# Tuning a minibinder against an ARMT1-like protein

The target is the damage-control phosphatase ARMT1-like metal-binding domain-containing protein from Methanomethylovorans sp. PtaU1.Bin093.

Target sequence: MGFDASEDKFEAAFLKYFDQGLDVDDTPRMLGLLQDVVYIADNCGEILFDMVVFDVIKKLGGKITLVVRGGPILTDVTLEEVKEFEIDKKVDRVMTTGSNAVGVLVEEAPAELLKAMKDATLIISKGMANYETLSEHNFGPIAYMLLTKCECVAEDLGLEQGLSVAKLMNYP

Starting binder, 65 residues: MSKKDKKDKKKKELLEEAEEFRKRAADAFSPDPRNDEDDDEIGSFLIQFIFIEHLIEKLEKKLKK

Backbone model:
């Protein structure tokens, strides 16, 4: 009745990386901006983490607008996952990107989403696709949370590939 | 129950809530065994876990010094 060997390896790796921290870490700067958060989700593998983030932000007194894809694309979060996990009961609003494209096609985005992003005290943008589509615009304050798996994204950010990034941009 | 006892109980309850959030984050950090991007997967989850930890620490600080 011992531990699963994969569980022990997971805990060891986690403790090692936790002590190292992020390669780019603006998360302390984000903590003062949590009053009205627009949270643009990425893939559904992260949704359980996302839900913890929502609960803690709301416990801190912040409001959450969750943004999901308007239709199925890859494994990204859509309204189907919102219904499955009852996320609409845990956030203040749910909006869609208005399309099933990767990232946020700003030219196709619903007017209500664009207004929410302009009014937000912080936009949290998860993943490289959201970075690629949003970084061409001047939305802010915006925190890009991503791993630089793609050379193009890494070069855009002035970073090496394989780095863990939480970078706050367009904040005076 | 004295005022000191009530303050100590509230502090204990808030610390337990913070630990429950940490446990939920750890439970959510469960790599798919079919995924062969081990280093990338760990890095991706680390970003969210570090952010959650900073959020929880902020919540703990609301207990007041």

The binder lays two helices across a largely hydrophobic site. On the target, Phe10, Phe14, Tyr17, Phe18 and Phe49 form an aromatic patch beside an aliphatic surface that includes Met30, Val53 and Met145. Charged residues such as Asp55, Lys59 and Lys149 border it.

Every structure and binding change here is a model's prediction, not a measurement. Each step makes replacements in the working design, the best binder so far.

## Step 1: Positions 21, 49 and 51

The replacements are phenylalanine 21 to tyrosine, phenylalanine 49 to leucine and phenylalanine 51 to lysine. On the target, the first ring touches Asp55 and Val56, the second Phe14, Phe18 and Phe49, and the third a pocket of Thr27, Met30, Val53, Ile124 and Met145.

As modeled, the trio impairs binding, and the starting design stays. The variant cannot be placed reliably. Burying a charge in that greasy pocket is a plausible cause, though three changes share the blame.

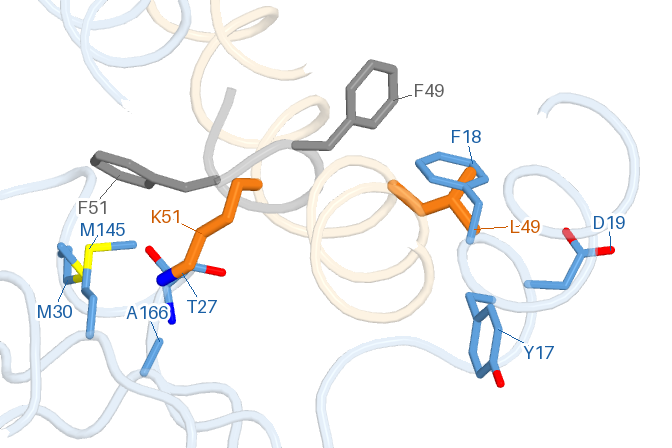
Phenylalanine 51 to lysine and phenylalanine 49 to leucine, overlaid on the earlier pose near target Phe18, Met30 and Met145, with old side chains gray, new ones orange and target residues blue. These views use one predicted model apiece and draw its polar contacts as dashes; the text follows the consensus of the predictions, so the two can differ.

## Step 2: Positions 37 and 51

Here glutamate 37 goes to lysine and phenylalanine 51 to tyrosine. The glutamate sits in the binder's loop without a lasting partner, while the ring fills the pocket by target Met145.

Computed binding is weaker, so neither is kept. Again the pose is uncertain. The pocket may have no good place for a hydroxyl, although the loop's charge reversal could also matter.

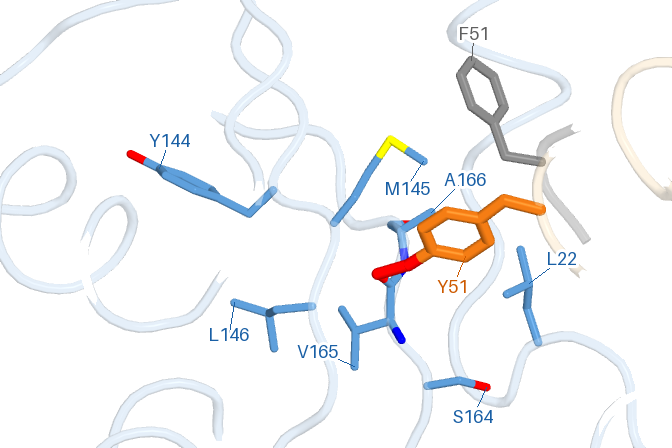
Phenylalanine 51 to tyrosine, with target Leu22, Met145 and Ser164.

## Step 3: Positions 21, 48 and 51

This step changes phenylalanine 21 to tryptophan, glutamine 48 to arginine and phenylalanine 51 to tryptophan. The rings occupy their spots by target Val56 and Met145, and the glutamine hydrogen-bonds to target Lys126.

The predicted consequence for complex formation is a loss, and the variant is dropped. No dependable pose emerges. All three side chains grow, so crowding is possible, as is repulsion between the arginine and target Lys126.

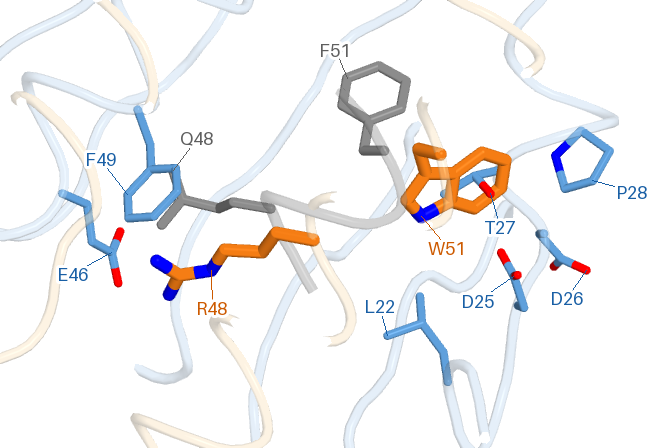
Phenylalanine 51 to tryptophan and glutamine 48 to arginine, overlaid on the earlier pose near target Thr27, Glu46 and Phe49.

## Step 4: Positions 21 and 30

Next come phenylalanine 21 to alanine and serine 30 to threonine, both in the first helix. The ring lies against target Asp55 and Val56, and the serine has no regular contact.

Predicted affinity stays about the same, and the working design stands. The alanine meets target Leu48 and Phe49, and the threonine grazes target Thr75. Binder Arg24 loses its salt bridge to target Asp55, while binder Gln48 gains a hydrogen bond to target Asp50. The large ring seems dispensable.

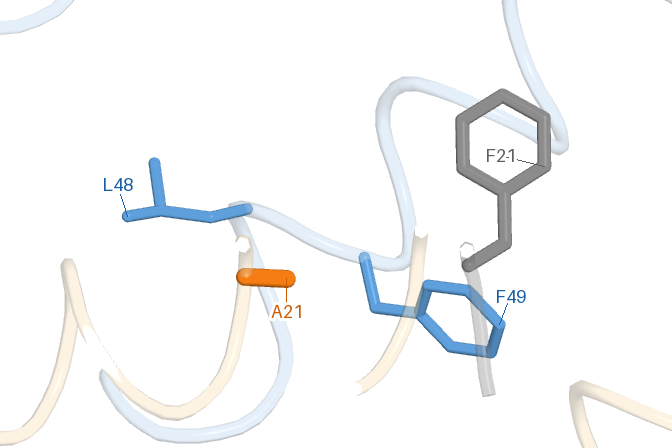
Phenylalanine 21 to alanine, with the old binder overlaid on the new pose beside target Leu48 and Phe49.

## Step 5: Positions 29 and 48

The pair is phenylalanine 29 to tyrosine and glutamine 48 to threonine. The ring sits among target Phe10, Phe14 and Phe49. The glutamine touches target Glu46 and Phe49 and hydrogen-bonds to Lys126.

All told, the variant is expected to bind more strongly, and it becomes the working design. Tyrosine keeps the aromatic partners, threonine keeps the bond to target Lys126, and binder Phe45 now reaches target Gly45. A shorter side chain may make that bond with less loss of flexibility, but either replacement could be responsible.

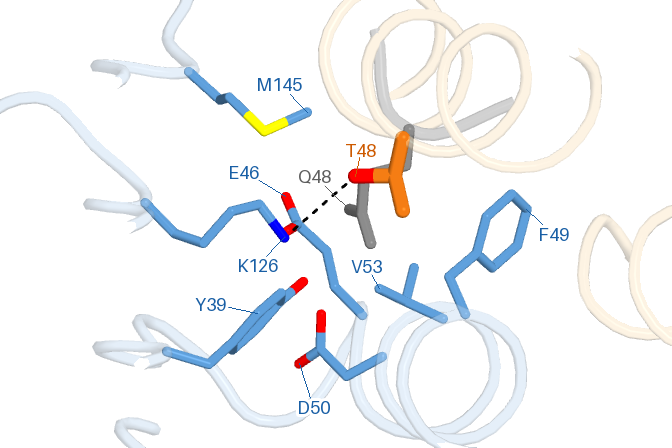
Glutamine 48 to threonine, with target Glu46, Phe49 and Lys126.

## Step 6: Positions 33 and 58

Now proline 33 goes to lysine and lysine 58 to phenylalanine. The proline has no lasting contact, and the lysine rests against target Leu31 and Leu60.

In the model, this appears to impair binding, and both are discarded. The new lysine finds no steady partner, and the ring touches the same two leucines. Binder Glu19 comes close to target Glu7, a possible repulsion, but the contacts give no clear explanation.

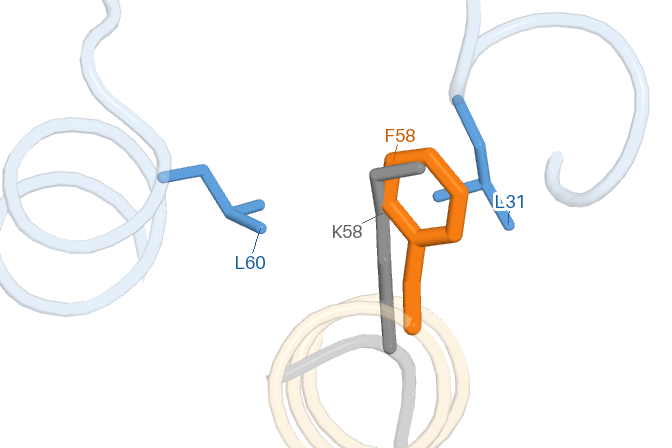
Lysine 58 to phenylalanine, with target Leu31 and Leu60.

## Step 7: Positions 37, 44 and 46

The replacements are glutamate 37 to proline, serine 44 to glutamate and leucine 46 to alanine. The loop glutamate has no steady partner, the serine hydrogen-bonds to target Glu46, and the leucine touches target Phe14 and Tyr17.

The computed result is tighter binding, and all three carry forward. Proline meets target Phe10, and alanine keeps the leucine's partners. The new glutamate forms a salt bridge with target Lys149, despite lying near target Asp42. A stiffer loop, the charge pair and a closer fit could each contribute.

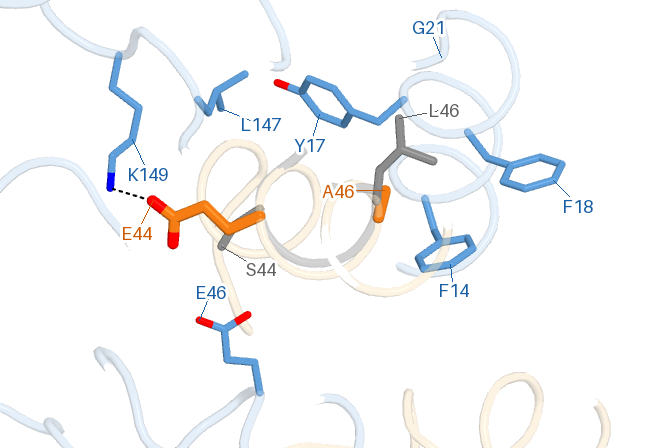
Leucine 46 to alanine and serine 44 to glutamate, with target Phe14, Tyr17, Glu46 and Lys149.

## Step 8: Positions 33 and 54

This variant combines proline 33 to lysine with histidine 54 to lysine. The proline still lacks a partner, and the histidine hydrogen-bonds to target Thr27.

Complex formation shows little predicted difference, so the working design stays. The pose shifts, with binder Lys33 pairing with target Glu81 and binder Lys54 with target Asp25. Binder Glu17 loses its salt bridge to target Lys59, so gains and losses may cancel.

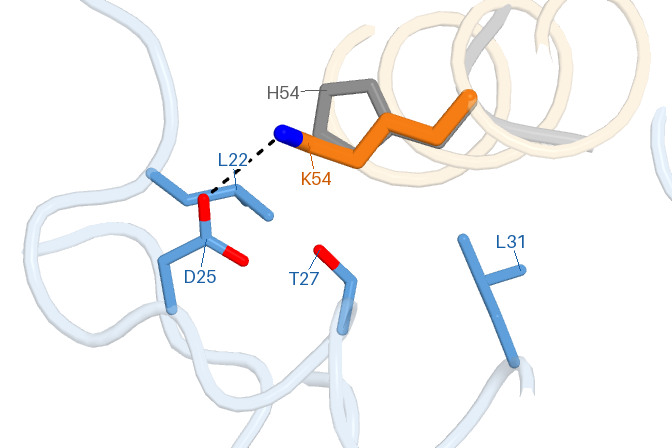
Histidine 54 to lysine, with target Asp25 and Thr27.

## Step 9: Positions 21 and 54

Here phenylalanine 21 goes to valine and histidine 54 to phenylalanine. The former touches target Asp55, Val56 and Lys59, and the latter bonds to target Thr27.

Predicted affinity is essentially level, and neither is adopted. Valine meets target Phe49, while the new ring trades the hydrogen bond for contact with target Thr27, Pro28 and Leu31. The salt bridge to target Lys59 disappears. Both positions seem to tolerate quite different side chains.

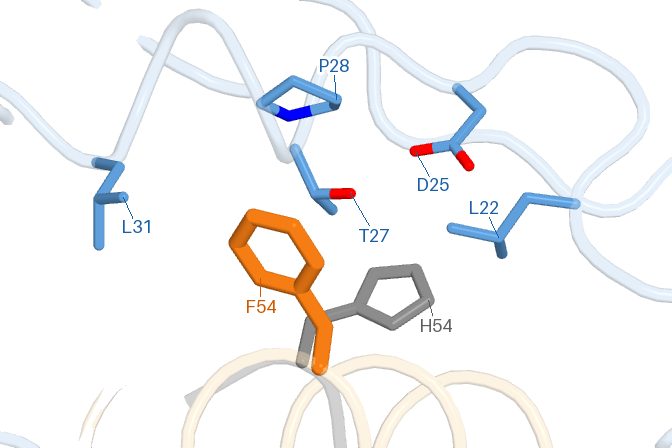
Histidine 54 to phenylalanine, with target Thr27, Pro28 and Leu31.

## Step 10: Positions 32 and 33

Two neighbors change, aspartate 32 to isoleucine and proline 33 to lysine. Neither old residue holds a steady contact with the target.

Overall, the modeled variant binds more strongly and becomes the working design. Isoleucine lies against target Phe49, and lysine touches target Phe10 and forms salt bridges with Glu7 and Glu11. The same lysine brought no gain with other partners, which suggests that swapping a charge for a hydrophobe beside the aromatic patch matters, alone or by positioning the lysine.

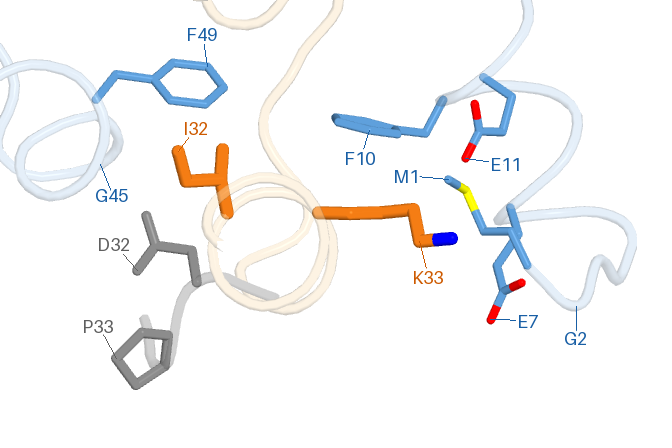
Proline 33 to lysine and aspartate 32 to isoleucine, with the old binder overlaid on the new pose near target Glu7, Phe10, Glu11 and Phe49.

## Step 11: Positions 21, 24 and 55

The set is phenylalanine 21 to isoleucine, arginine 24 to glutamate and leucine 55 to phenylalanine. On the target, the ring touches Asp55, Val56 and Lys59, the arginine pairs with Asp55, and the leucine nestles among Leu31, Val53, Val56 and Ile57.

The modeled combination appears to impair binding severely and is dropped. Isoleucine keeps target Val56 and Lys59, but the glutamate puts a negative charge beside target Asp55. The new ring reaches target Leu60 while losing Val53 and Ile57. Repulsion and a poorer fit are both likely contributors.

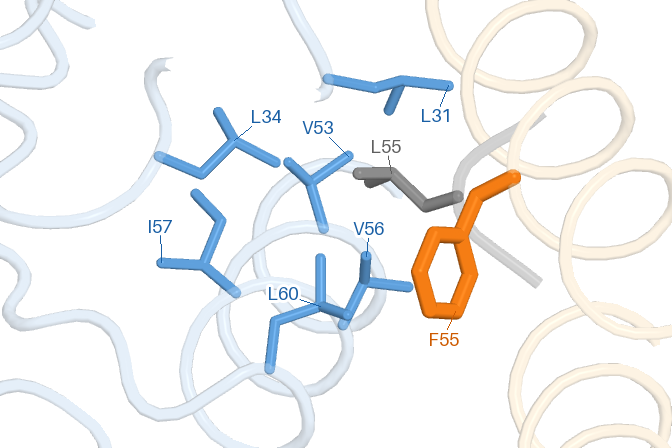
Leucine 55 to phenylalanine, with target Leu31, Val53, Val56, Ile57 and Leu60.

## Step 12: Positions 33 and 56

Next are lysine 33 to glutamate and isoleucine 56 to tryptophan. The lysine pairs with target Glu7 and Glu11, and the isoleucine only brushes target Val56.

Computed binding is far weaker, so the working design stands. The glutamate has no lasting contact, the tryptophan leans on target Val56, and the pose shifts. The target's two glutamates probably repel the reversed charge, and the bulky ring may help displace the binder.

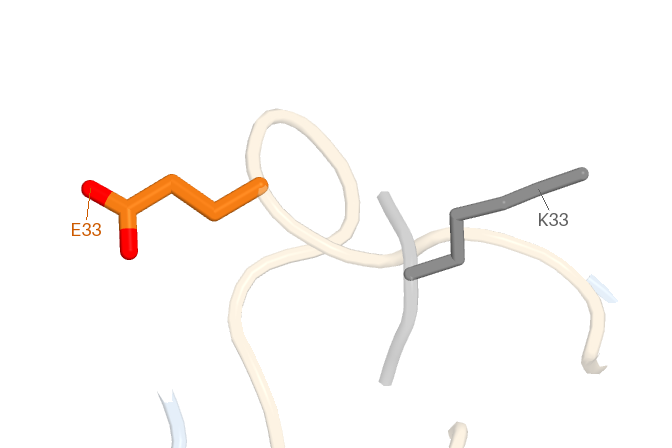
Lysine 33 to glutamate, with the old binder overlaid on the new pose and no target residue near enough to draw.

## Step 13: Positions 17, 37 and 51

This step makes glutamate 17 to methionine, proline 37 to glutamine and phenylalanine 51 to tryptophan. Their old partners on the target are Lys59, Phe10 and the Met145 pocket, respectively.

The predicted effect on the complex is a large loss, and nothing is kept. Methionine cannot make the salt bridge and just skims target Val52, while glutamine makes a backbone hydrogen bond with target Lys9. Tryptophan retains the pocket contacts, but the pose shifts and binder Phe21 loses its partners. The larger ring may fit only at a cost elsewhere, though its effect is not isolated.

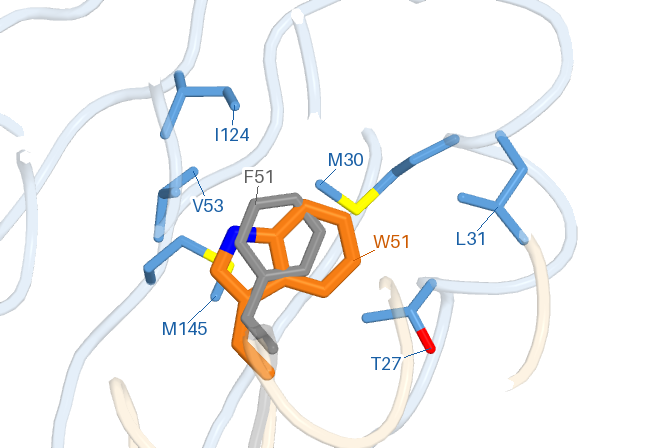
Phenylalanine 51 to tryptophan, with target Thr27, Met30, Val53, Ile124 and Met145.

## Step 14: Positions 44, 45 and 49

The replacements are glutamate 44 to glutamine, phenylalanine 45 to isoleucine and phenylalanine 49 to leucine. On the target, the glutamate pairs with Lys149, the first ring covers Asn43, Gly45, Glu46 and Phe49, and the second meets Phe14, Phe18 and Phe49.

Predicted affinity goes down, and the variant is set aside. Glutamine touches target Glu46 with no salt bridge, isoleucine keeps only target Phe49, and leucine loses target Phe18. The pose shifts, plausibly because several holds loosen together.

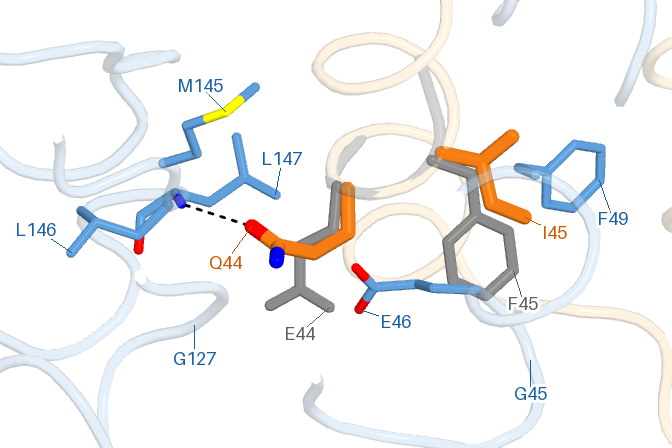
Phenylalanine 45 to isoleucine and glutamate 44 to glutamine, with target Gly45, Glu46 and Phe49.

## Step 15: Positions 33, 37 and 45

Now lysine 33 goes to tryptophan, proline 37 to isoleucine and phenylalanine 45 to serine. The lysine pairs with target Glu7 and Glu11, the proline touches target Phe10, and the ring spans target Asn43, Gly45, Glu46 and Phe49.

Taken together, these are predicted to bind much more weakly and are not retained. Tryptophan and isoleucine both touch target Phe10, but the lysine's salt bridges are gone. Serine meets target Phe14 and Phe49 yet probably leaves much of the ring's space empty.

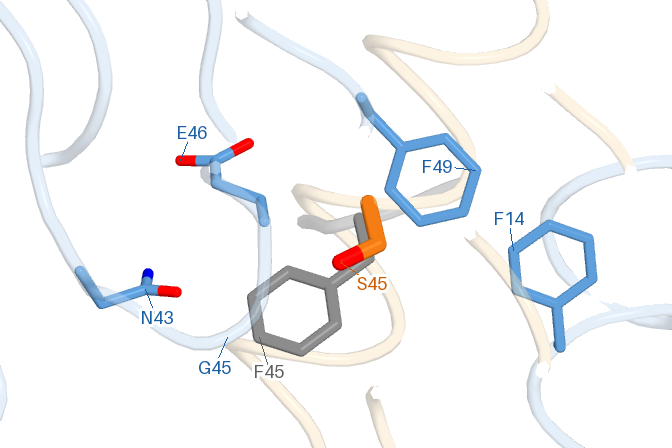
Phenylalanine 45 to serine, with target Phe14, Asn43, Gly45, Glu46 and Phe49.

## Step 16: Positions 49, 53 and 54

The changes are phenylalanine 49 to lysine, glutamate 53 to aspartate and histidine 54 to lysine. The ring sits among target Phe14, Phe18 and Phe49, the glutamate has no steady partner, and the histidine bonds to target Thr27.

As modeled, they appear to enhance binding, giving a new working design. Binder Lys49 keeps all three aromatic partners, perhaps through its long carbon chain and a cation–π attraction. The aspartate grazes target Phe18, and binder Lys54 pairs with target Asp25. That salt bridge also appeared in step 8 without a net gain, so it may not be the whole explanation.

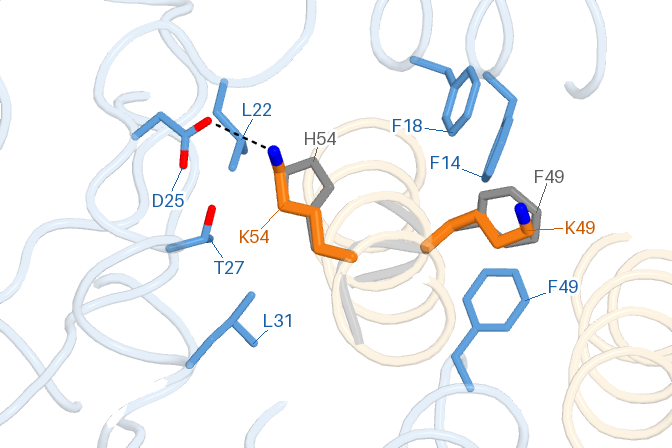
Phenylalanine 49 to lysine and histidine 54 to lysine, with target Phe14, Phe18, Asp25, Thr27 and Phe49.

## Step 17: Positions 24 and 29

Here arginine 24 goes to lysine and tyrosine 29 to histidine. The arginine touches target Val52 and pairs with Asp55, while the tyrosine meets target Phe10, Phe14 and Phe49.

The computation gives much weaker binding, and both are rejected. Lysine keeps the salt bridge but loses target Val52, and histidine misses target Phe14. Binder Asp39 also loses its bridge to target Lys16. The smaller side chains probably cover the hydrophobic surface less well.

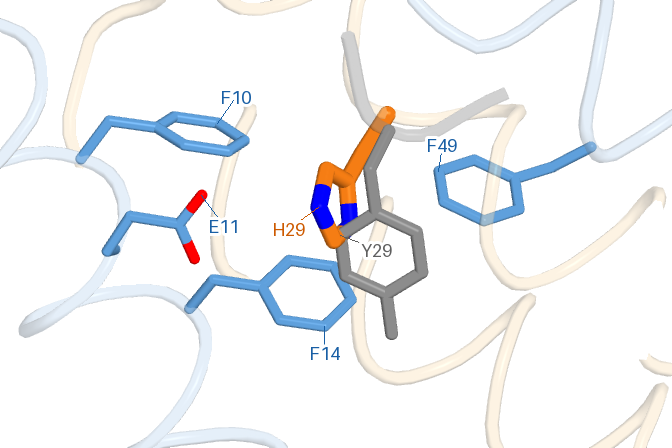
Tyrosine 29 to histidine, with target Phe10, Phe14 and Phe49.

## What this target wants

The best design comes from step 16 and includes the replacements from steps 5, 7 and 10. It has a confidently modeled interface and far better predicted binding than the start.

Final sequence: MSKKDKKDKKKKELLEEAEEFRKRAADAYSPIKRNDPDDDEIGEFAITKIFIDKLIEKLEKKLKK

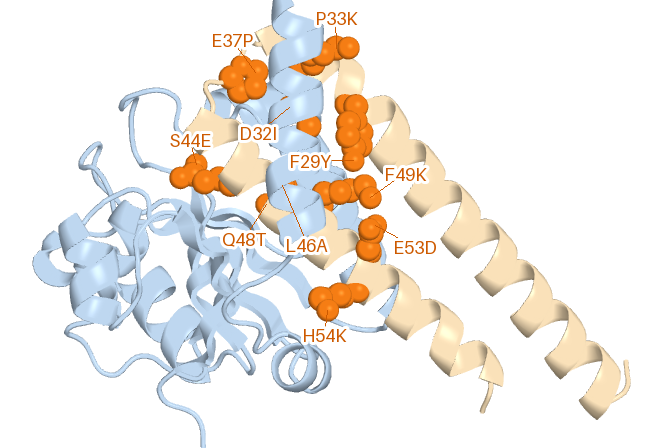
The final complex, with the target pale blue, the binder pale orange and side chains that differ from the start as orange spheres.

The predictions favor a hydrophobic core on the binder's second helix: Phe51 in the pocket by target Met145, Leu55 against target Val53 and Ile57, and Phe45 over target Gly45 and Phe49. Binder Ile47, Ile50 and Ile52 also line this face but were never varied. The target's aromatic patch suits a six-membered ring at binder position 29, a hydrophobe at 32 and proline at 37, and it accommodates alanine at 46 and lysine at 49.

Around the rim, the favored designs match charges. Binder Glu17, Arg24, Glu44 and Lys54 pair with target Lys59, Asp55, Lys149 and Asp25, respectively. Binder Lys33 lies by target Glu7, though without a salt bridge in the final model, and the short, polar Thr48 bonds to target Glu46 and Lys126.

Since replacements came in groups, individual credit remains an inference. With that caveat, the predictions argue against acids at binder positions 24 and 33, smaller side chains at 29 and 45, more bulk at 55 and 56, and lysine, tyrosine or tryptophan in place of Phe51.